Designing an antibody Fv against an iron-only hydrogenase system regulator

The chemical problem at this site is that acidic, basic and nonpolar side chains lie close together on a largely helical surface. A binder has to cover the nonpolar patches while accommodating charges of both signs beside them. The target was an iron-only hydrogenase system regulator from Bacteroidota, possibly just one domain of the protein. Binding was never measured, and every structure and outcome here came from computational prediction.

Target sequence: MRVIGILIENRDKDAIMSVQKTLTAYGCVIRTRLGVNEEFLGRPAGLVLLELTGDEIQMDLLEKDLLKLPGIILGKMVL

Starting Fv: VH: EVQLQQSGAELVRPGALVKLSCKASGFTITDLYIHWVKQRPEQGLEWIGWILADYGYTIYDPRFRGKASITADTSSNTAYLQLSSLTSEDAAVYYCATRIIPGGEPYSYWGQGTTLTVSA VL: DIQMTQSPSSLFASLGGKVTITCKASQDVKKFLAWFQHKPGKGPRLLIHYSFRLQPGIPSRFSGSGSGRDYSFSISNLEPEDIATYYCLQDLNLDTFGGGTKLEIK

Computed backbone of the complex, before any changes:
């Protein structure tokens, strides 16, 4: 099971939209999607948590496409 | 199905600037990653960079920073590669190639290539 | 920067035979490795992506395998149309082509 954390720095609207477009495109491997408020610890940030399941190739592609987006930090746990 | 039509051959002088084009059809350019690839005889293929046209976001191979500038015009569905300060090392065939967003195969569609000749 | 070492740089083989080409990455590319065929006067053609996934319309005599840093590509039952230069590409980060392998059939 993979859990992905996506931190969107400075709440960049274009980065947020790019992330949302990417997640919609990979909806088939996203079991759970949790968004957190746009202010985190007094700083402008967005946080998205994903629980991934299903086709491992599509999960790998999702991670690769997310890493190419500007202004995000990606964390992964493999359970 | 994506089709990529590249501009015609170019003959330019050293030190000049050239802008090559890659027009997409069958898909809007905002649904594509557009890559540019350089091919010199006997040197093989070299990746230059890519653009995500939706936001104008670009990434370049470090060897092409300061040499190449990749842009896109969504209204004409066209990506561009600009090369500056041309030398004989820039003489090559230049390809555009693409991947459909999401999860598509990388480089599944290629343009026909544009030959750039640099002569004194 | 991820560096790709493709071997061999050239091959001679017989019709009906089998050839294998390898690519080694300087770091784990997580199976984001593709194989291309390139013939003079034409753009490259994608054969395989994600290490082993054959493109639609590509004959099953083409195959790929590997993970981590080590990848291989094979053509079995060689035909005259297979004369070309073959390239690997890592597309994990700052996409990088291998040096190419020129295949000739005799």

Numbering runs sequentially along each chain, not by an antibody scheme. Binder residues are labelled heavy or light, and unlabelled residues belong to the target.

In the starting model, CDR-H2 lay over D14, M17, S18, K21, K68 and P70, while CDR-H3 reached A25, Y26 and D65. The light chain covered I57, D60 and L61 and offered aspartates to K64 and K68. This design served as the first lead, and each mutant was built on, and compared with, the current lead.

1. Light Y50->S, in CDR-L2, made predicted binding much weaker. The tyrosine had rested against I57 and D60 and hydrogen-bonded to D60. The mutant could not be placed reliably on the target, so its contacts were unknown. Serine keeps a hydroxyl but has little reach, and it may have been too small to cover I57.

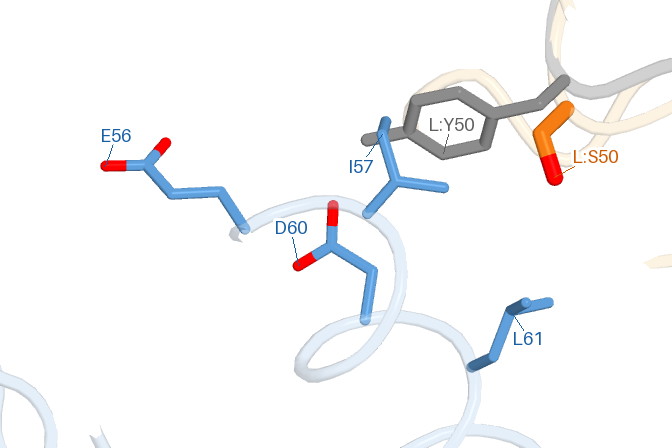
Light Y50->S beside target E56, I57, D60 and L61, with the old side chain gray, the new one orange and target residues blue, as in all the close-ups. These views use one predicted model apiece and draw its polar contacts as dashes; the text counts only contacts that most of the models share.

2. Heavy Y57->V, heavy R99->K and light L92->F together underperformed badly in silico. Heavy Y57 in CDR-H2 had leaned on P70, heavy R99 in CDR-H3 had formed a salt bridge with D65 close to K64, and light L92 in CDR-L3 had grazed K64 and K68. No dependable complex emerged, and the loss could not be assigned to any one change.

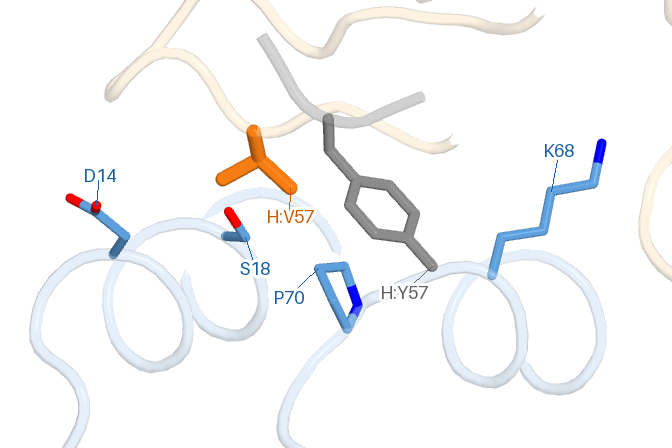
Heavy Y57->V with target D14, S18, K68 and P70.

3. Heavy Y57->V alone left predicted binding about the same. Valine met P70 as tyrosine had, so a small nonpolar group apparently sufficed in this setting. That pointed to heavy R99->K, light L92->F or the combination as the trouble in the previous mutant. The lead kept its tyrosine.

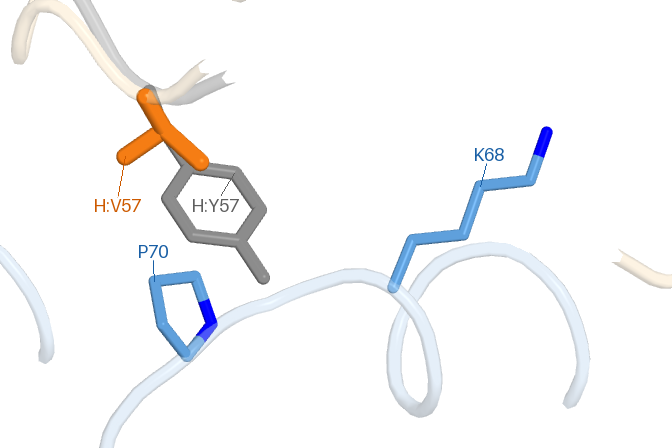
Heavy Y57->V next to target K68 and P70.

4. With heavy L52->M and heavy Y55->F in CDR-H2, plus light R53->K in CDR-L2, predicted binding was much stronger. Heavy L52 had only brushed L69, whereas methionine also reached lightly toward K21 and T22. Heavy F55 kept the tyrosine's contacts with D14, M17 and S18, and heavy Y57 gained one with L69. Light K53 touched I57 less than arginine had. A flexible methionine and a ring without a hydroxyl may have fitted the nonpolar parts of this surface better, though no change was tested alone. All three were carried forward.

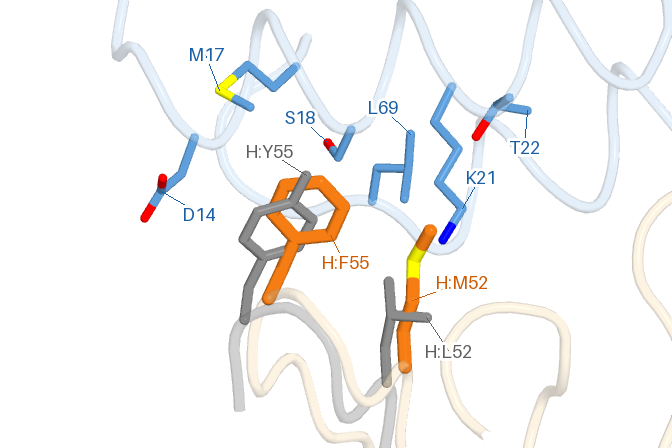
Heavy Y55->F and heavy L52->M with target D14, M17, S18, K21, T22 and L69.

5. Heavy G104->D, in CDR-H3, underperformed the current lead in silico. The glycine had made no steady contact, and the aspartate pressed against L61. Elsewhere, heavy M52 settled onto K21 and light D95 formed a salt bridge with K68, gains that did not explain the result. Holding a carboxylate tightly against a leucine may have cost hydration without supplying a partner. The change was set aside.

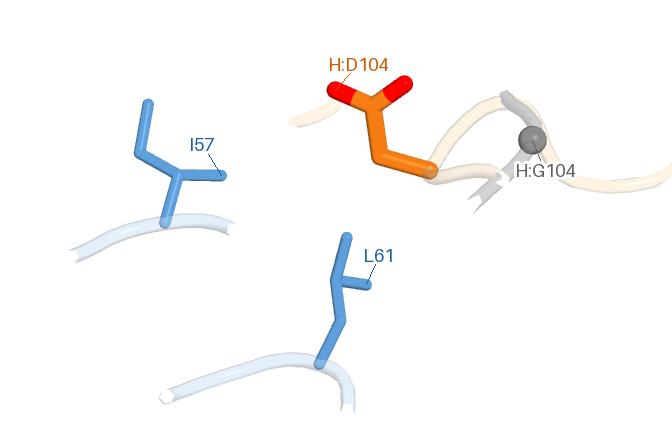
Heavy G104->D near target I57 and L61.

6. Heavy R99->G made no real difference to predicted binding. It removed the salt bridge to D65, but also a positive charge close to K64, and the two effects may have cancelled. Heavy M52 gained firmer contact with L69, while heavy Y57 lost its own and heavy Y33 came away from D65. The arginine stayed in the lead.

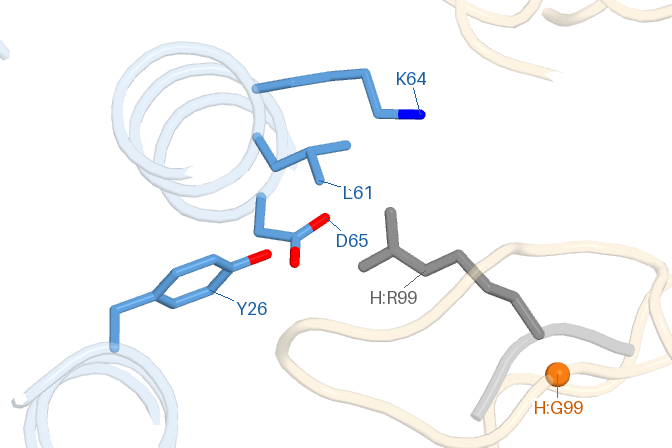
Heavy R99->G among target Y26, L61, K64 and D65.

7. Predicted binding was far weaker for the mutant combining heavy Y33->L, heavy D54->M, heavy G103->S and light D95->G. In the current lead, heavy Y33 of CDR-H1 lay against D65 and heavy D54 of CDR-H2 paired with K21. Heavy G103 skimmed Y26, Q58 and L61, and light D95 of CDR-L3 had no steady partner. The mutant's placement was too uncertain to read. Putting nonpolar side chains opposite two charged target residues was a plausible cause, but not an isolated one.

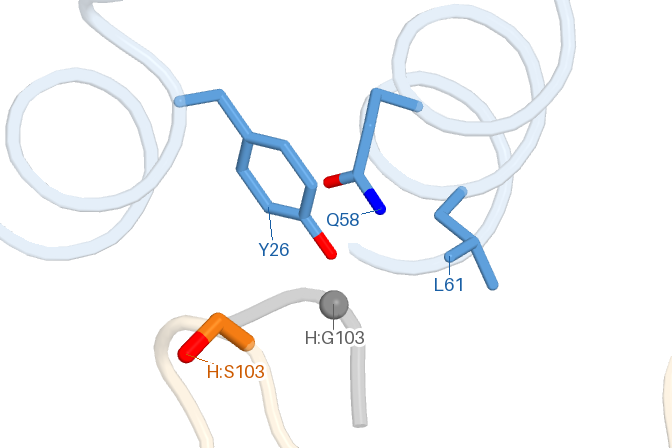
Heavy G103->S with target Y26, Q58 and L61.

8. Heavy P102->G, in CDR-H3, outperformed the current lead in silico. Proline had sat against A25, whereas glycine passed lightly over A25, Y26, Q58 and D65. Heavy M52 closed onto K21, and light L92 onto K64. Since the position itself gave up its firm contact, the likely benefit was a freer loop that let the rest of the Fv settle. This mutant became the lead.

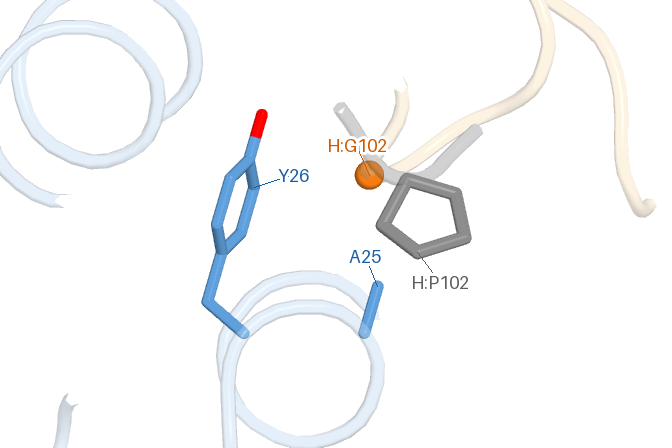
Heavy P102->G beside target A25 and Y26.

9. Heavy Y57->R, heavy G103->E and light Y50->Q gave weaker predicted binding. In the current lead, heavy Y57 now hydrogen-bonded to the backbone of D14 and A15 and lay against D14, S18, L69 and P70. Arginine contacted only A15 and P70, bonding to the P70 backbone instead. Heavy E103 just grazed L61, like the glycine before it. Light Q50 lost the hydrogen bond to D60 and only brushed I57 and L61. A new backbone hydrogen bond from heavy G102 to Q58 evidently did not offset the thinner coverage.

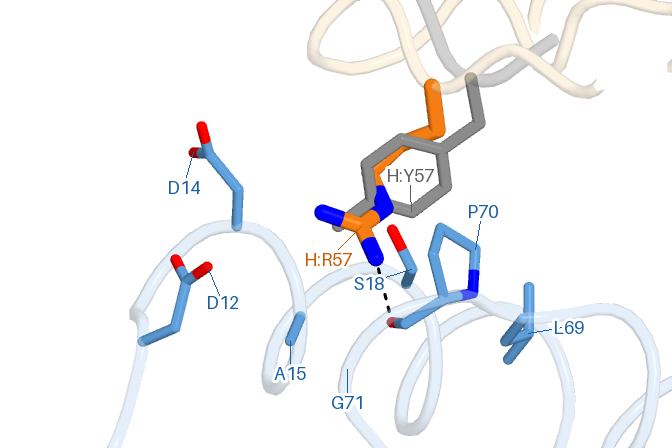
Heavy Y57->R with target D12, D14, A15, S18, L69, P70 and G71.

10. The mutant carrying heavy F55->L, light F32->Q and light D91->E fell far below the current lead in silico. Heavy F55 had spanned D14, M17, S18 and K21, but leucine reached only M17 and S18. Light F32 in CDR-L1 had covered D60, L61 and K64, and glutamine retained only K64. In CDR-L3, light E91 kept the salt bridge to K64, but the backbone hydrogen bond shifted from K64 to K68. Light L92 also left K64. Light Y50 gained contact with D60, light D95 paired with K68, and heavy R99 moved away from that lysine, yet these did not compensate. Losing two broad aromatic faces seemed the likeliest cost.

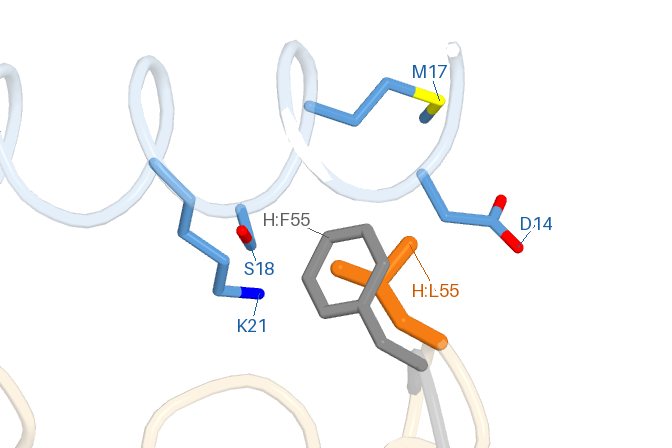
Heavy F55->L against target D14, M17, S18 and K21.

11. Heavy F55->L, joined by heavy R99->H, G102->R and G104->D in CDR-H3, weakened predicted binding sharply. Besides removing the ring over M17, it replaced an arginine that bonded to Y26 and D65, albeit near K64 and K68. It also put charged side chains on two glycines that ran close to the target, around Q58 and L61. The model found no convincing arrangement, so crowding of the loop remained only a suspicion.

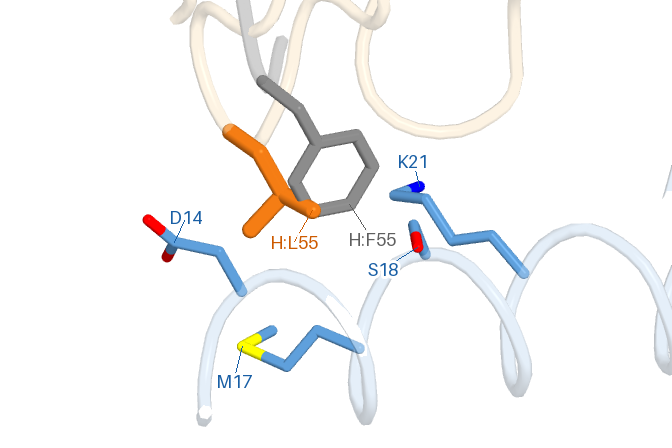
Heavy F55->L shown with target D14, M17, S18 and K21.

12. Light Y50->N performed on a par with the current lead in silico. Asparagine kept the contact with I57 but lost the hydrogen bond to D60, while heavy G102 gained a backbone hydrogen bond to Q58. In this background, neither the ring nor the D60 bond was needed. Asparagine may have preserved coverage of I57 that serine could not, although the two were tested on different leads. The change was not adopted at this point.

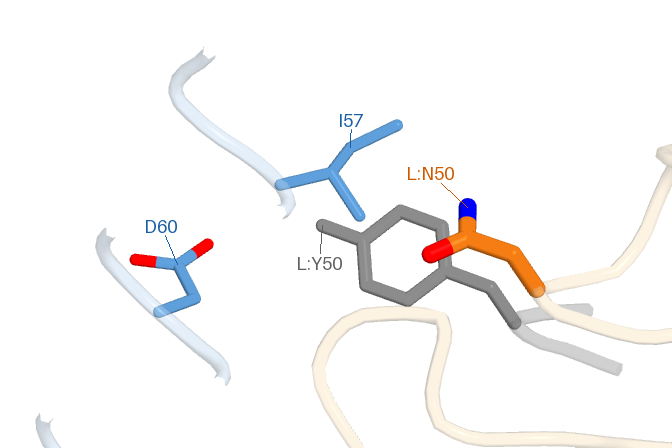
Light Y50->N beside target I57 and D60.

13. Predicted binding dropped steeply with heavy D31->T, heavy R99->Y, light F32->L and light Y50->F. Heavy D31 in CDR-H1 had been at the fringe of K21, and heavy R99 had bonded to Y26 and D65. Light F32 and light Y50 had together covered I57, D60, L61 and K64. No trustworthy complex was obtained. Because heavy R99 and the light Y50 hydroxyl had each been dispensable before, added bulk at heavy 99 or loss of the light F32 ring looked more suspect.

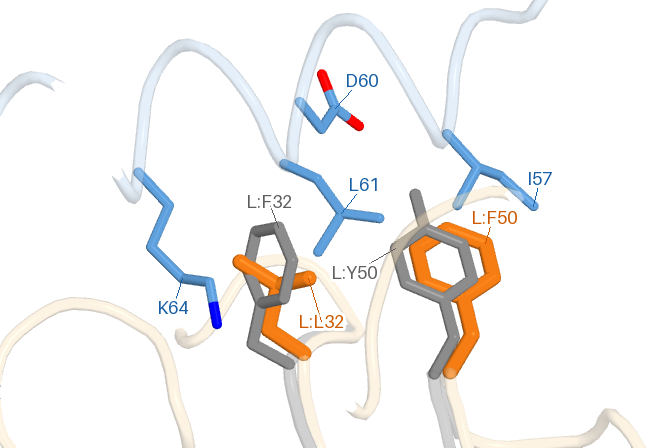
Light F32->L and light Y50->F, laid onto the earlier design's pose, with target I57, D60, L61 and K64.

14. Heavy A53->P, heavy D54->E, heavy G104->D and light Y50->N together strengthened predicted binding. Heavy P53, like the alanine, made no steady contact, but may have stiffened CDR-H2. Heavy E54 kept the salt bridge to K21 with less close packing, and heavy D31 now paired with that lysine too. Heavy D104 only skimmed Q58 and L61, which might explain why it was tolerated here after proving costly alone. Light N50 again held I57 without bonding to D60. Heavy R99 moved onto L61 and away from the like charge of K68, while light L92 lost its hold on K64. Better charge pairing was a reasonable reading, though no single change could take the credit. All four entered the lead.

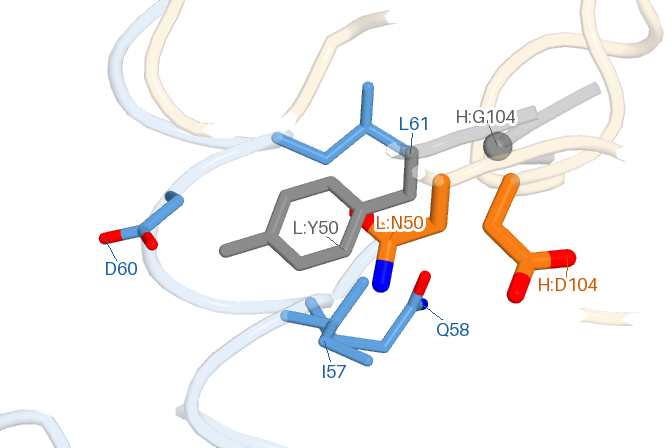
Light Y50->N and heavy G104->D with target I57, Q58, D60 and L61.

15. Heavy Y33->K, F55->Y, Y57->K and G102->T produced a mutant that underperformed severely in silico. Heavy Y33 had hydrogen-bonded to D65, heavy F55 had covered M17, S18 and K21, and heavy Y57 had bridged from the D14 and A15 backbone to L69 and P70. Heavy G102 had bonded through its backbone to Q58. The new contacts could not be established. Adding two lysines opposite a lysine-bearing surface, or a branched residue in place of the glycine, could each have contributed.

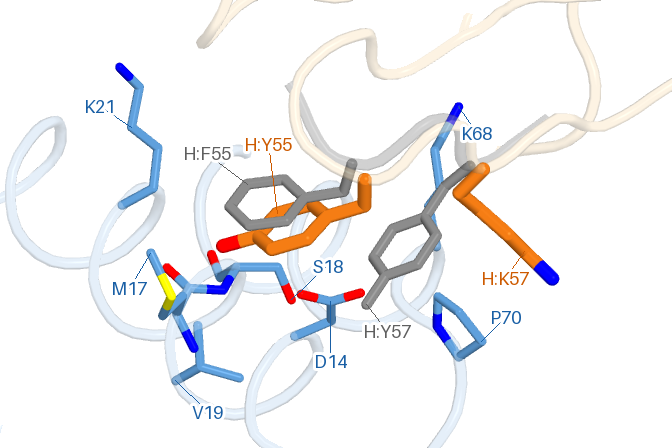
Heavy Y57->K and heavy F55->Y, laid onto the earlier design's pose, with target D14, M17, S18, V19, K21, K68 and P70.

16. Heavy Y33->R on its own made predicted binding far weaker. Arginine stayed against D65 and turned the tyrosine's hydrogen bond into a salt bridge, but it also brought positive charge close to K68. That repulsion, perhaps with the loss of the ring, appeared to outweigh the new ion pair. The lysine in the previous mutant may have met the same problem.

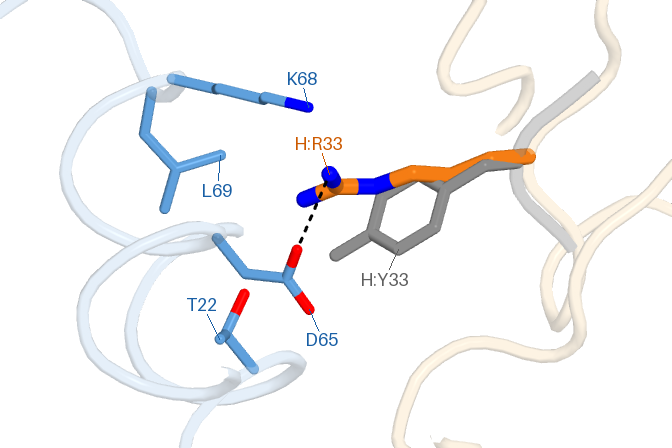
Heavy Y33->R among target T22, D65, K68 and L69.

17. Heavy F55->Y, Y57->A, R99->K and G102->P left the mutant well behind the current lead in silico, a large loss. Alanine removed the side chain that reached the D14 and A15 backbone, S18, L69 and P70. Lysine replaced an arginine lying on L61 and paired with D65. The other two changes restored a hydroxyl to the ring over M17 and a proline where glycine had bonded to Q58. With the complex poorly defined, only the glycine's value had separate support, from mutant 8.

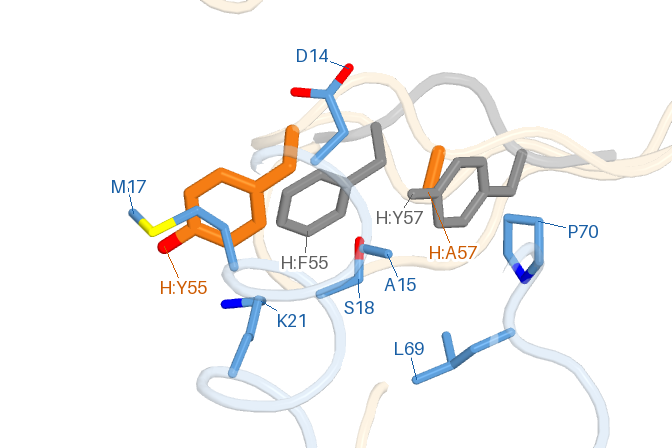
Heavy F55->Y and heavy Y57->A with target D14, A15, M17, S18, K21, L69 and P70.

The best design was mutant 14, with much stronger predicted binding than the start and a confidently modelled interface. It carried heavy L52->M, A53->P, D54->E, Y55->F, P102->G and G104->D, along with light Y50->N and R53->K.

Final Fv: VH: EVQLQQSGAELVRPGALVKLSCKASGFTITDLYIHWVKQRPEQGLEWIGWIMPEFGYTIYDPRFRGKASITADTSSNTAYLQLSSLTSEDAAVYYCATRIIGGDEPYSYWGQGTTLTVSA VL: DIQMTQSPSSLFASLGGKVTITCKASQDVKKFLAWFQHKPGKGPRLLIHNSFKLQPGIPSRFSGSGSGRDYSFSISNLEPEDIATYYCLQDLNLDTFGGGTKLEIK

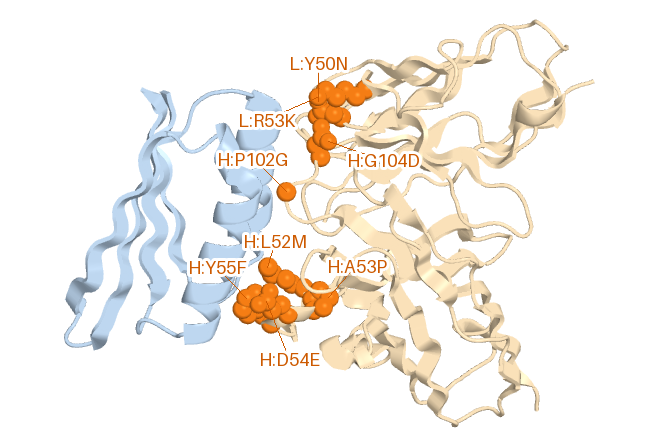
The whole final complex, with the target pale blue, the binder pale orange and side chains that differ from the start as orange spheres.

For this target, the predictions favored carboxylates facing the lysines: heavy D31 and E54 at K21, and light D91 at K64. They favored nonpolar cover beside those pairs, with heavy M52 along K21 and heavy W50 and I59 against K68. Aromatic rings suited heavy 55, over M17 and S18, and light 32, over D60, L61 and K64, although their replacements were tested only in combination. Heavy Y57 linked the D14 and A15 backbone to L69 and P70 in the later leads, even though valine had sufficed early on. D65 was better served by the neutral heavy Y33 than by arginine at that position, and glycine was preferred to proline at heavy 102. Light 50 could be tyrosine or asparagine against I57, and the salt bridge from heavy R99 was dispensable when tested alone. The predictions argued against serine at light 50, against pressing a carboxylate onto L61, and against adding a positive charge for D65 where it would also approach K68.